# A nanobody interface with a VapC family toxin

The target is a type II toxin-antitoxin system VapC family toxin from Terriglobia.

Target sequence: MRLLLDTHIVLWWLLGDKQLPLLARKLVSDRGNTIFVSPVSIWEIRLKESLGKLSVPADFELRLNAESFEALPLTAKHAHAAGTLPWHHRDPFDRMLVAQAQVEKLQLLTADGVVGAYGSFVVVC

Starting nanobody, numbered sequentially along the chain: EVQLVESGGGLVQTGGSLRLSCTASGSIFRFNSMGWYRQVPGTQYELVAGISRTGLILYEDSVKGRFTISRDNAKNTLYLQMNSLKPEDTGMYYCAGNDSSTRQNSWGQGTQVTVSS

Every verdict on binding comes from a predicted interface, so structures and outcomes alike are computed, not measured.

## The flanks of CDR2 and CDR3

Trial 1 takes the starting nanobody as the template and puts glycine in place of Leu58 in CDR2 and leucine in place of Asn105 in CDR3. Predicted binding is greatly reduced. In the template, Leu58 rests against the target's helical Leu23 and Leu27, while Asn105 lies against target Pro21 and Leu22 and hydrogen-bonds to the backbone of Leu20 and Leu22. Glycine removes a hydrophobic side chain and leucine removes a hydrogen-bonding amide. Either could be costly, but the variant cannot be placed reliably on the target, and the trial does not separate the swaps.

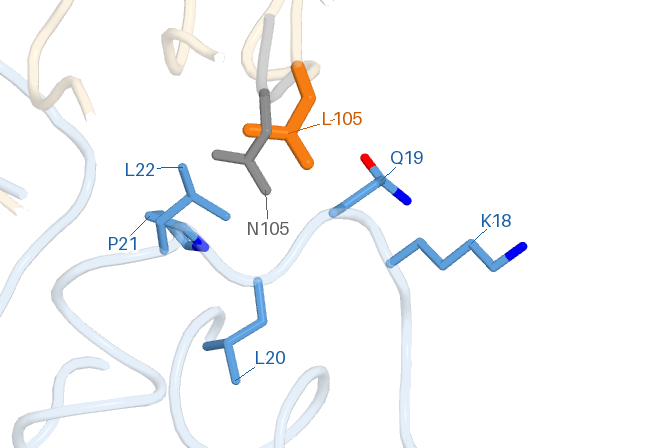
Leucine (orange) in place of Asn105 (gray), with target residues Lys18 through Leu22 in blue. Dashes in these pictures mark polar contacts in a single prediction; the text counts only contacts that most of the models share.

## Facing the target's C-terminal strand

Trial 2 puts arginine in place of Thr54 in CDR2, and predicted binding is sharply reduced. Threonine sits against target Val124 and hydrogen-bonds to the strand backbone at Val122 and Val124. Such bonds need close, well-defined spacing, which a long, flexible arginine probably cannot reproduce. No dependable model of the new complex emerges.

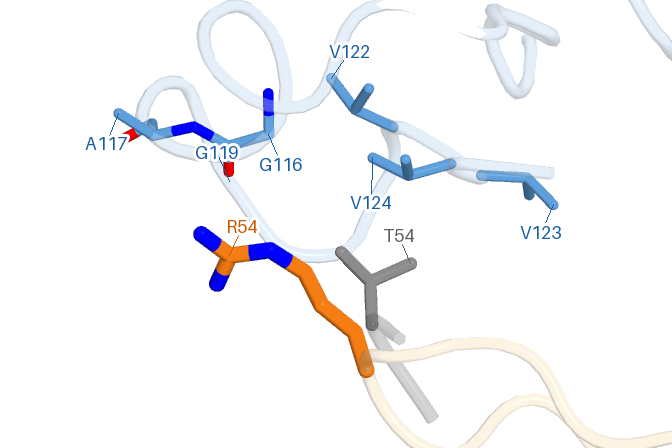
Arginine in place of Thr54, with target Gly116, Ala117 and Val122 through Val124.

Trial 3 tests arginine in place of Ser52, also in CDR2. Predicted binding is again greatly reduced. Serine only grazes target Leu23, Val123 and Val124, but light contact need not mean spare room. The variant's position is uncertain; a reasonable inference is that a large, charged group fits poorly in this hydrophobic space.

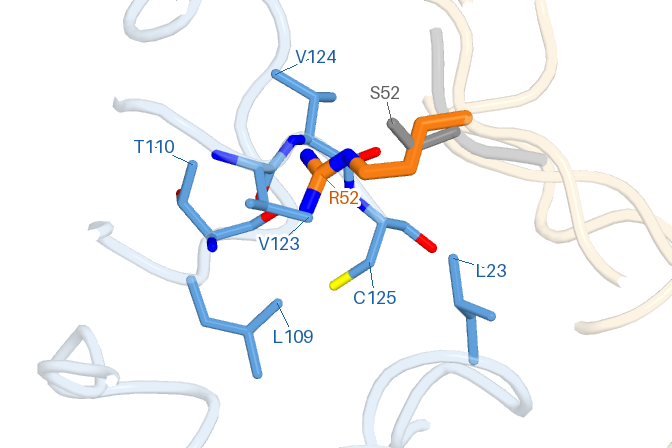
Arginine in place of Ser52, laid onto the template's pose, with target Leu23, Leu109, Thr110 and Val123 through Cys125.

With tyrosine in place of Thr54, trial 4 leaves predicted binding much reduced. Tyrosine keeps a hydroxyl but carries it at the far end of a ring, presumably too far out to bond with the target's strand as threonine does. Its contacts cannot be modelled with confidence. Together with trial 2, this suggests that the position needs a short side chain.

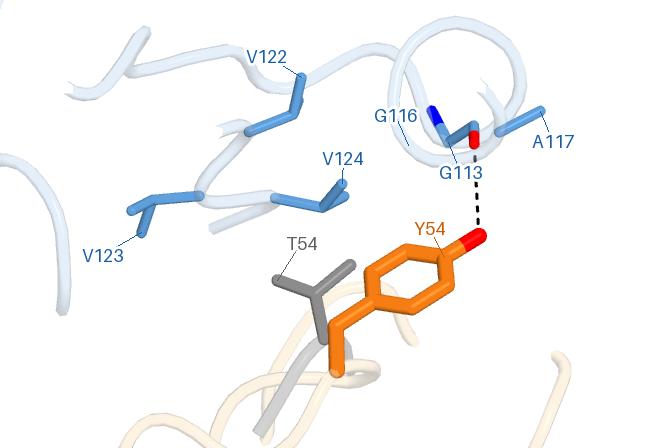
Tyrosine in place of Thr54, with target Gly113, Gly116, Ala117 and Val122 through Val124.

Trial 5 puts leucine in place of Ser52, and predicted binding is strongly reduced. Leucine is chemically suited to target Leu23, Val123 and Val124, yet no trustworthy binding arrangement results. Since both a charged and a hydrophobic replacement fare badly, added bulk or loss of the serine hydroxyl is a likelier cause than charge.

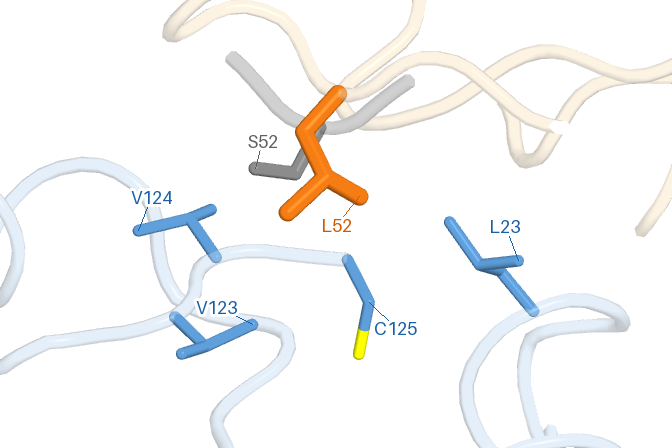
Leucine in place of Ser52, with target Leu23, Val123, Val124 and Cys125.

Trial 6 combines histidine in place of Asn32 in CDR1 with leucine in place of Ser52. Predicted binding is greatly reduced. The template's Asn32 hydrogen-bonds to the backbone of target Ala111 and leans on Val124 and Cys125, whereas the variant has no reliable contacts to compare. The leucine swap already causes a large loss alone, so histidine's own effect remains unknown.

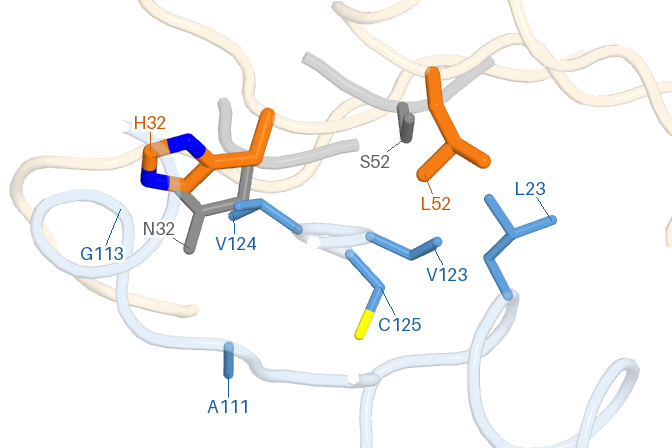
Histidine in place of Asn32 and leucine in place of Ser52, with target Leu23, Ala111 and Val123 through Cys125.

## Around the target's Leu23 helix and the nearby strand

Trial 7 introduces leucine in place of Gly50 in CDR2, and predicted binding is sharply reduced. Glycine, which has no side chain, makes only glancing contact with target Leu23. The variant cannot be positioned with confidence, possibly because leucine occupies room that the target's helix needs.

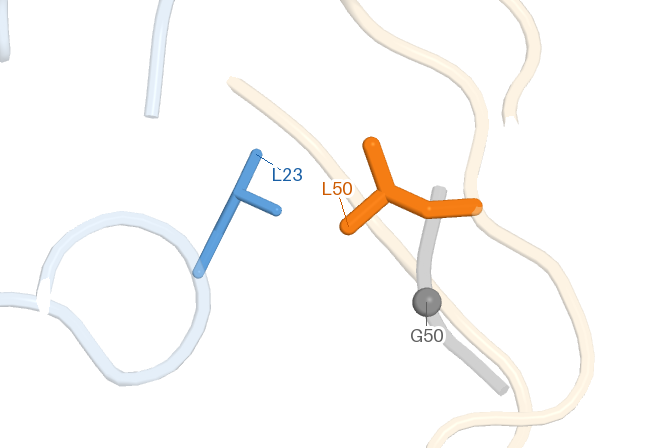
Leucine in place of Gly50, with target Leu23.

In trial 8, serine in place of Asn105 leaves predicted binding reduced. The shorter serine merely brushes target Leu22, giving up asparagine's backbone hydrogen bonds and its contact with target Pro21. Elsewhere, binder Asn98 gains a hydrogen bond to the backbone of target Leu22 and binder Arg103 meets target Trp12, while binder Ser33 loses its bond to the backbone of target Cys125. Polarity alone seems insufficient at position 105; the amide's reach probably matters too.

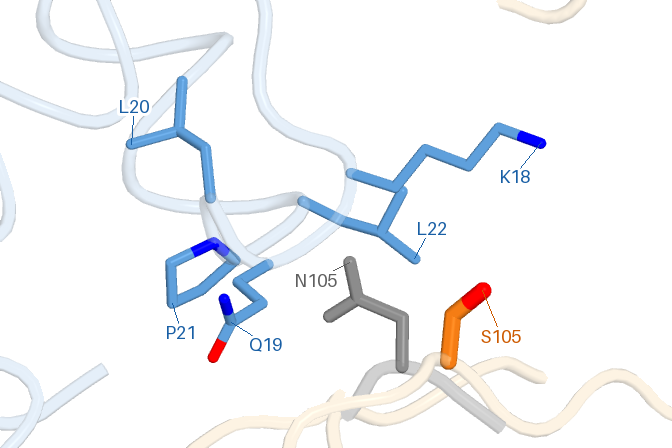
Serine in place of Asn105, with target residues Lys18 through Leu22.

Trial 9 puts glycine in place of Leu56 in CDR2. Predicted binding is greatly reduced. Leucine nestles among target Met1, Leu27 and Val123, spanning a hydrophobic patch between helix and strand. Glycine cannot cover that surface and may also loosen the loop, either of which could explain why no convincing complex is modelled.

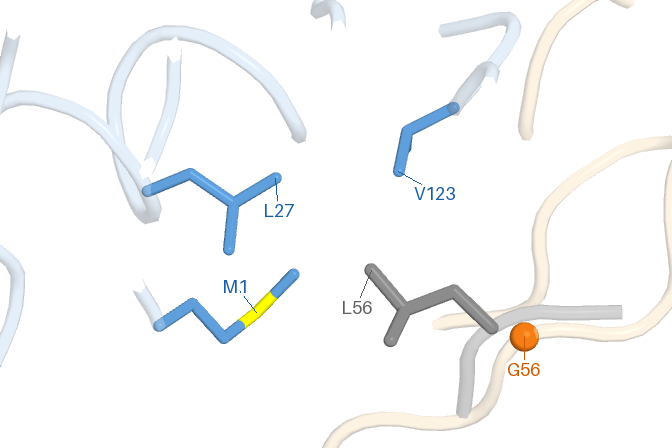
Glycine in place of Leu56, laid onto the template's pose, with target Met1, Leu27 and Val123.

Trial 10 pairs valine in place of Gly50 with serine in place of Asn98 in CDR3, and predicted binding is reduced. Valine makes fuller contact with target Leu23, which binder Leu56 now also reaches. Serine keeps asparagine's contact with target Pro21, loses Cys125 and bonds to the backbone of Leu22. Meanwhile, binder Ser33 lets go of target Cys125, and binder Thr54 loses its hydrogen bond to target Val122. Bulk at position 50 may nudge the nanobody away from the target's C-terminal end, consistent with trial 7, but neither swap is tested alone.

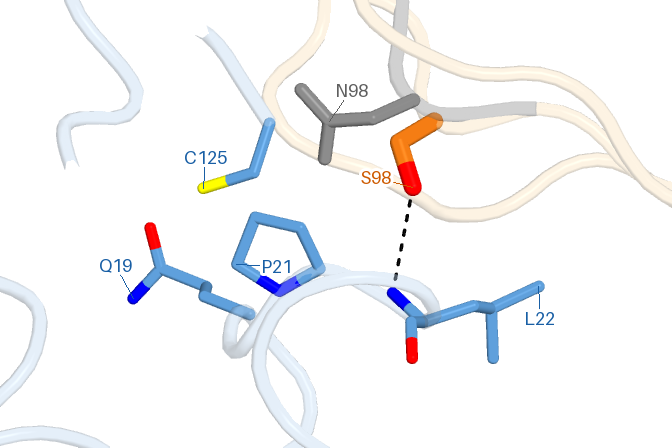
Serine in place of Asn98, with target Gln19, Pro21, Leu22 and Cys125.

Trial 11 tests lysine in place of Arg53 in CDR2. Predicted binding is essentially unchanged. Arginine lies against target Val124, whereas lysine, also positively charged, hardly reaches it. That contact therefore appears to contribute little. The swap is not kept, and the template is still the starting nanobody.

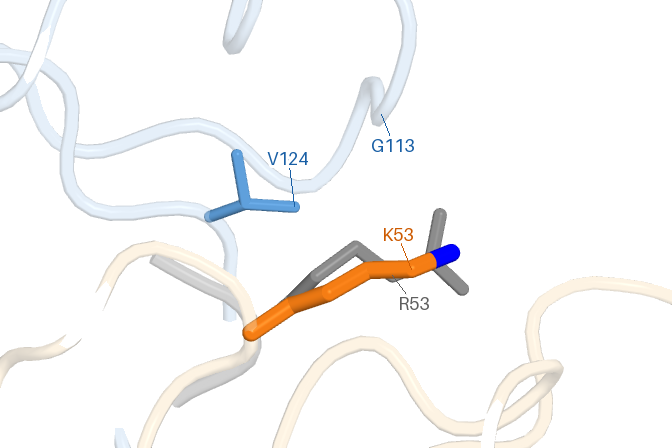
Lysine in place of Arg53, with target Gly113 and Val124.

With phenylalanine in place of Leu58 in trial 12, predicted binding is much reduced. Leucine's fit against target Leu23 and Leu27 gives way to a complex too uncertain to interpret. Both side chains are hydrophobic, so shape is the likely issue: a broad, rigid ring may not settle against the helix as a branched chain does.

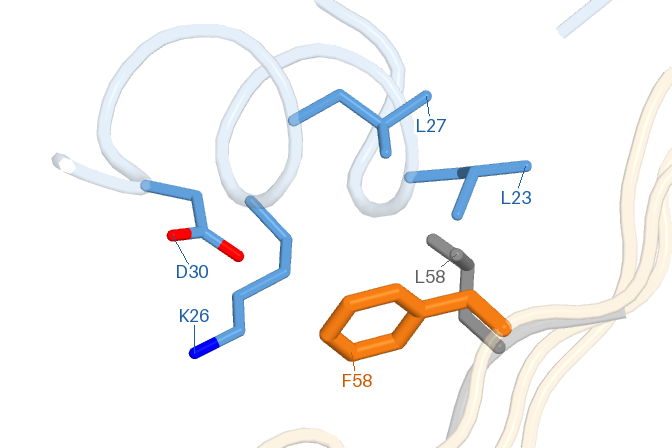
Phenylalanine in place of Leu58, with target Leu23, Lys26, Leu27 and Asp30.

## The patches at target Trp12 and Met1

Trial 13 puts tryptophan in place of Asn98 and isoleucine in place of Arg103, both in CDR3. Predicted binding is improved, and this variant becomes the template. Where asparagine touches target Pro21 and Cys125, tryptophan spreads across Trp12, Pro21 and Ala111 and hydrogen-bonds to the backbone of Gln19. Where arginine only skims target Gln19 and Ala111, isoleucine sits against Trp12 and Gln19 and bonds to Gln19 through its own backbone. Covering more hydrophobic surface while adding hydrogen bonds plausibly explains the gain, though neither swap can be credited separately.

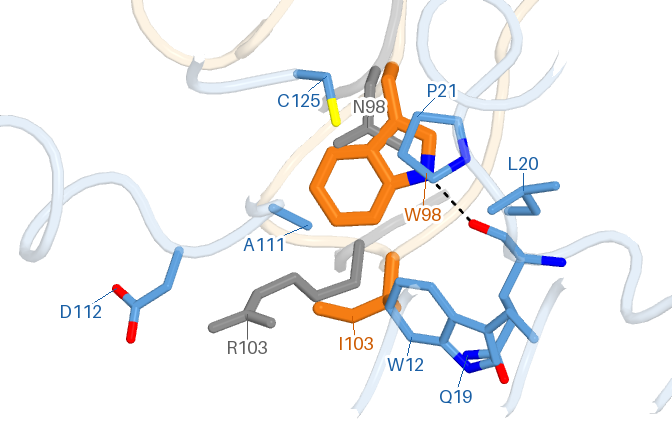
Tryptophan in place of Asn98 and isoleucine in place of Arg103, with target Trp12, Gln19, Pro21, Ala111 and Cys125.

Trial 14 introduces leucine in place of Ile103, and predicted binding is improved, so the swap joins the template. Leucine retains the hydrogen bond from its backbone to target Gln19 but lacks isoleucine's close packing with target Trp12 and Gln19. The contacts do not explain this improvement.

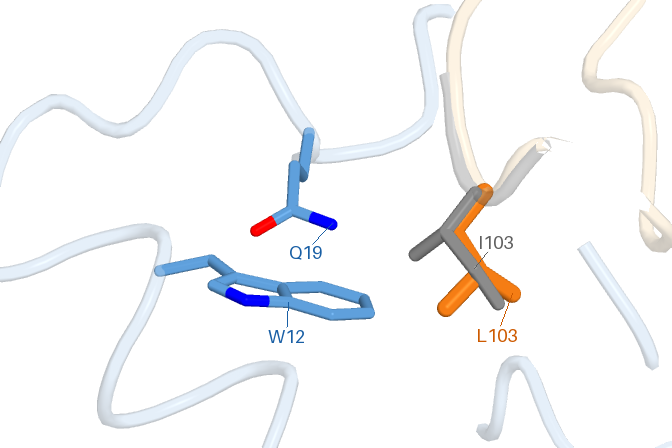
Leucine in place of Ile103, with target Trp12 and Gln19.

Trial 15 puts phenylalanine in place of Leu56 in CDR2. Predicted binding is improved over the template, and the swap is kept. The ring preserves leucine's contacts with target Met1, Leu27 and Val123 and extends to Leu23, although binder Thr54 loses its hydrogen bond to the backbone of target Val124. Glycine, leucine and phenylalanine fare progressively better here, which suggests that this patch rewards fuller hydrophobic coverage. The same swap is costly at position 58, even though both positions face the same helix.

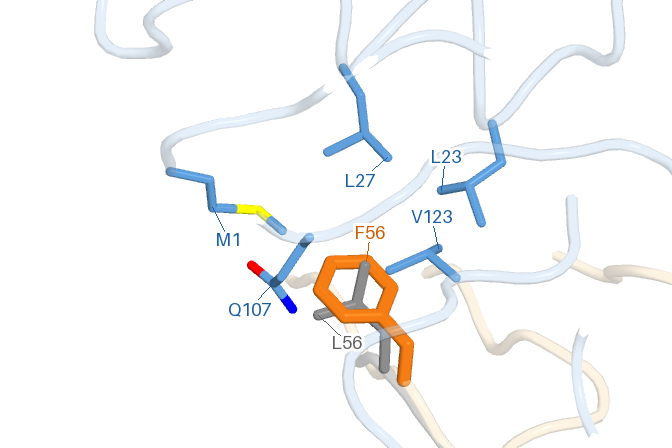
Phenylalanine in place of Leu56, with target Met1, Leu23, Leu27, Gln107 and Val123.

## The interface as a whole

The best design overall carries Phe56, Trp98 and Leu103, and its predicted binding is greatly improved over the start, with a confidently modelled interface.

Final sequence: EVQLVESGGGLVQTGGSLRLSCTASGSIFRFNSMGWYRQVPGTQYELVAGISRTGFILYEDSVKGRFTISRDNAKNTLYLQMNSLKPEDTGMYYCAGWDSSTLQNSWGQGTQVTVSS

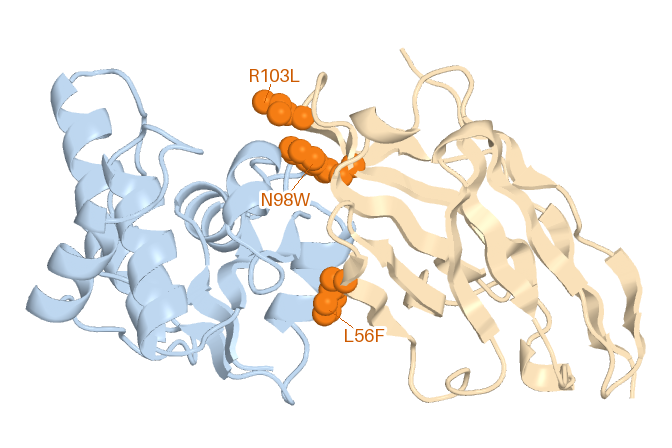
The whole final complex, with the target pale blue, the binder pale orange and the side chains that differ from the start as orange spheres.

The predictions favor a binder that covers this target's hydrophobic patches while hydrogen-bonding to its exposed backbone. An aromatic ring at binder position 56 suits the surface formed by target Met1, Leu23, Leu27 and Val123. Near target Trp12 and Gln19, the preferred CDR3 combination is tryptophan at 98 with leucine at 103.

Around these, the predictions favor keeping the binder's polar Thr54 and Asn105, which reach the target backbone. Binder Asn32 and Ser33 make similar bonds, though their individual importance is untested. The framework contacts are likewise untested: binder Tyr37 and Trp107 meet target Leu22, while target Lys26 lies against binder Leu47 and forms a salt bridge with binder Glu60.

The predictions argue against enlarging the binder's Gly50, Ser52 or Thr54, shortening Asn105, removing the side chain at 56, or putting phenylalanine in place of Leu58. They favor added bulk over the Met1 and Trp12 patches of the target, and small residues where CDR2 appears to have little room.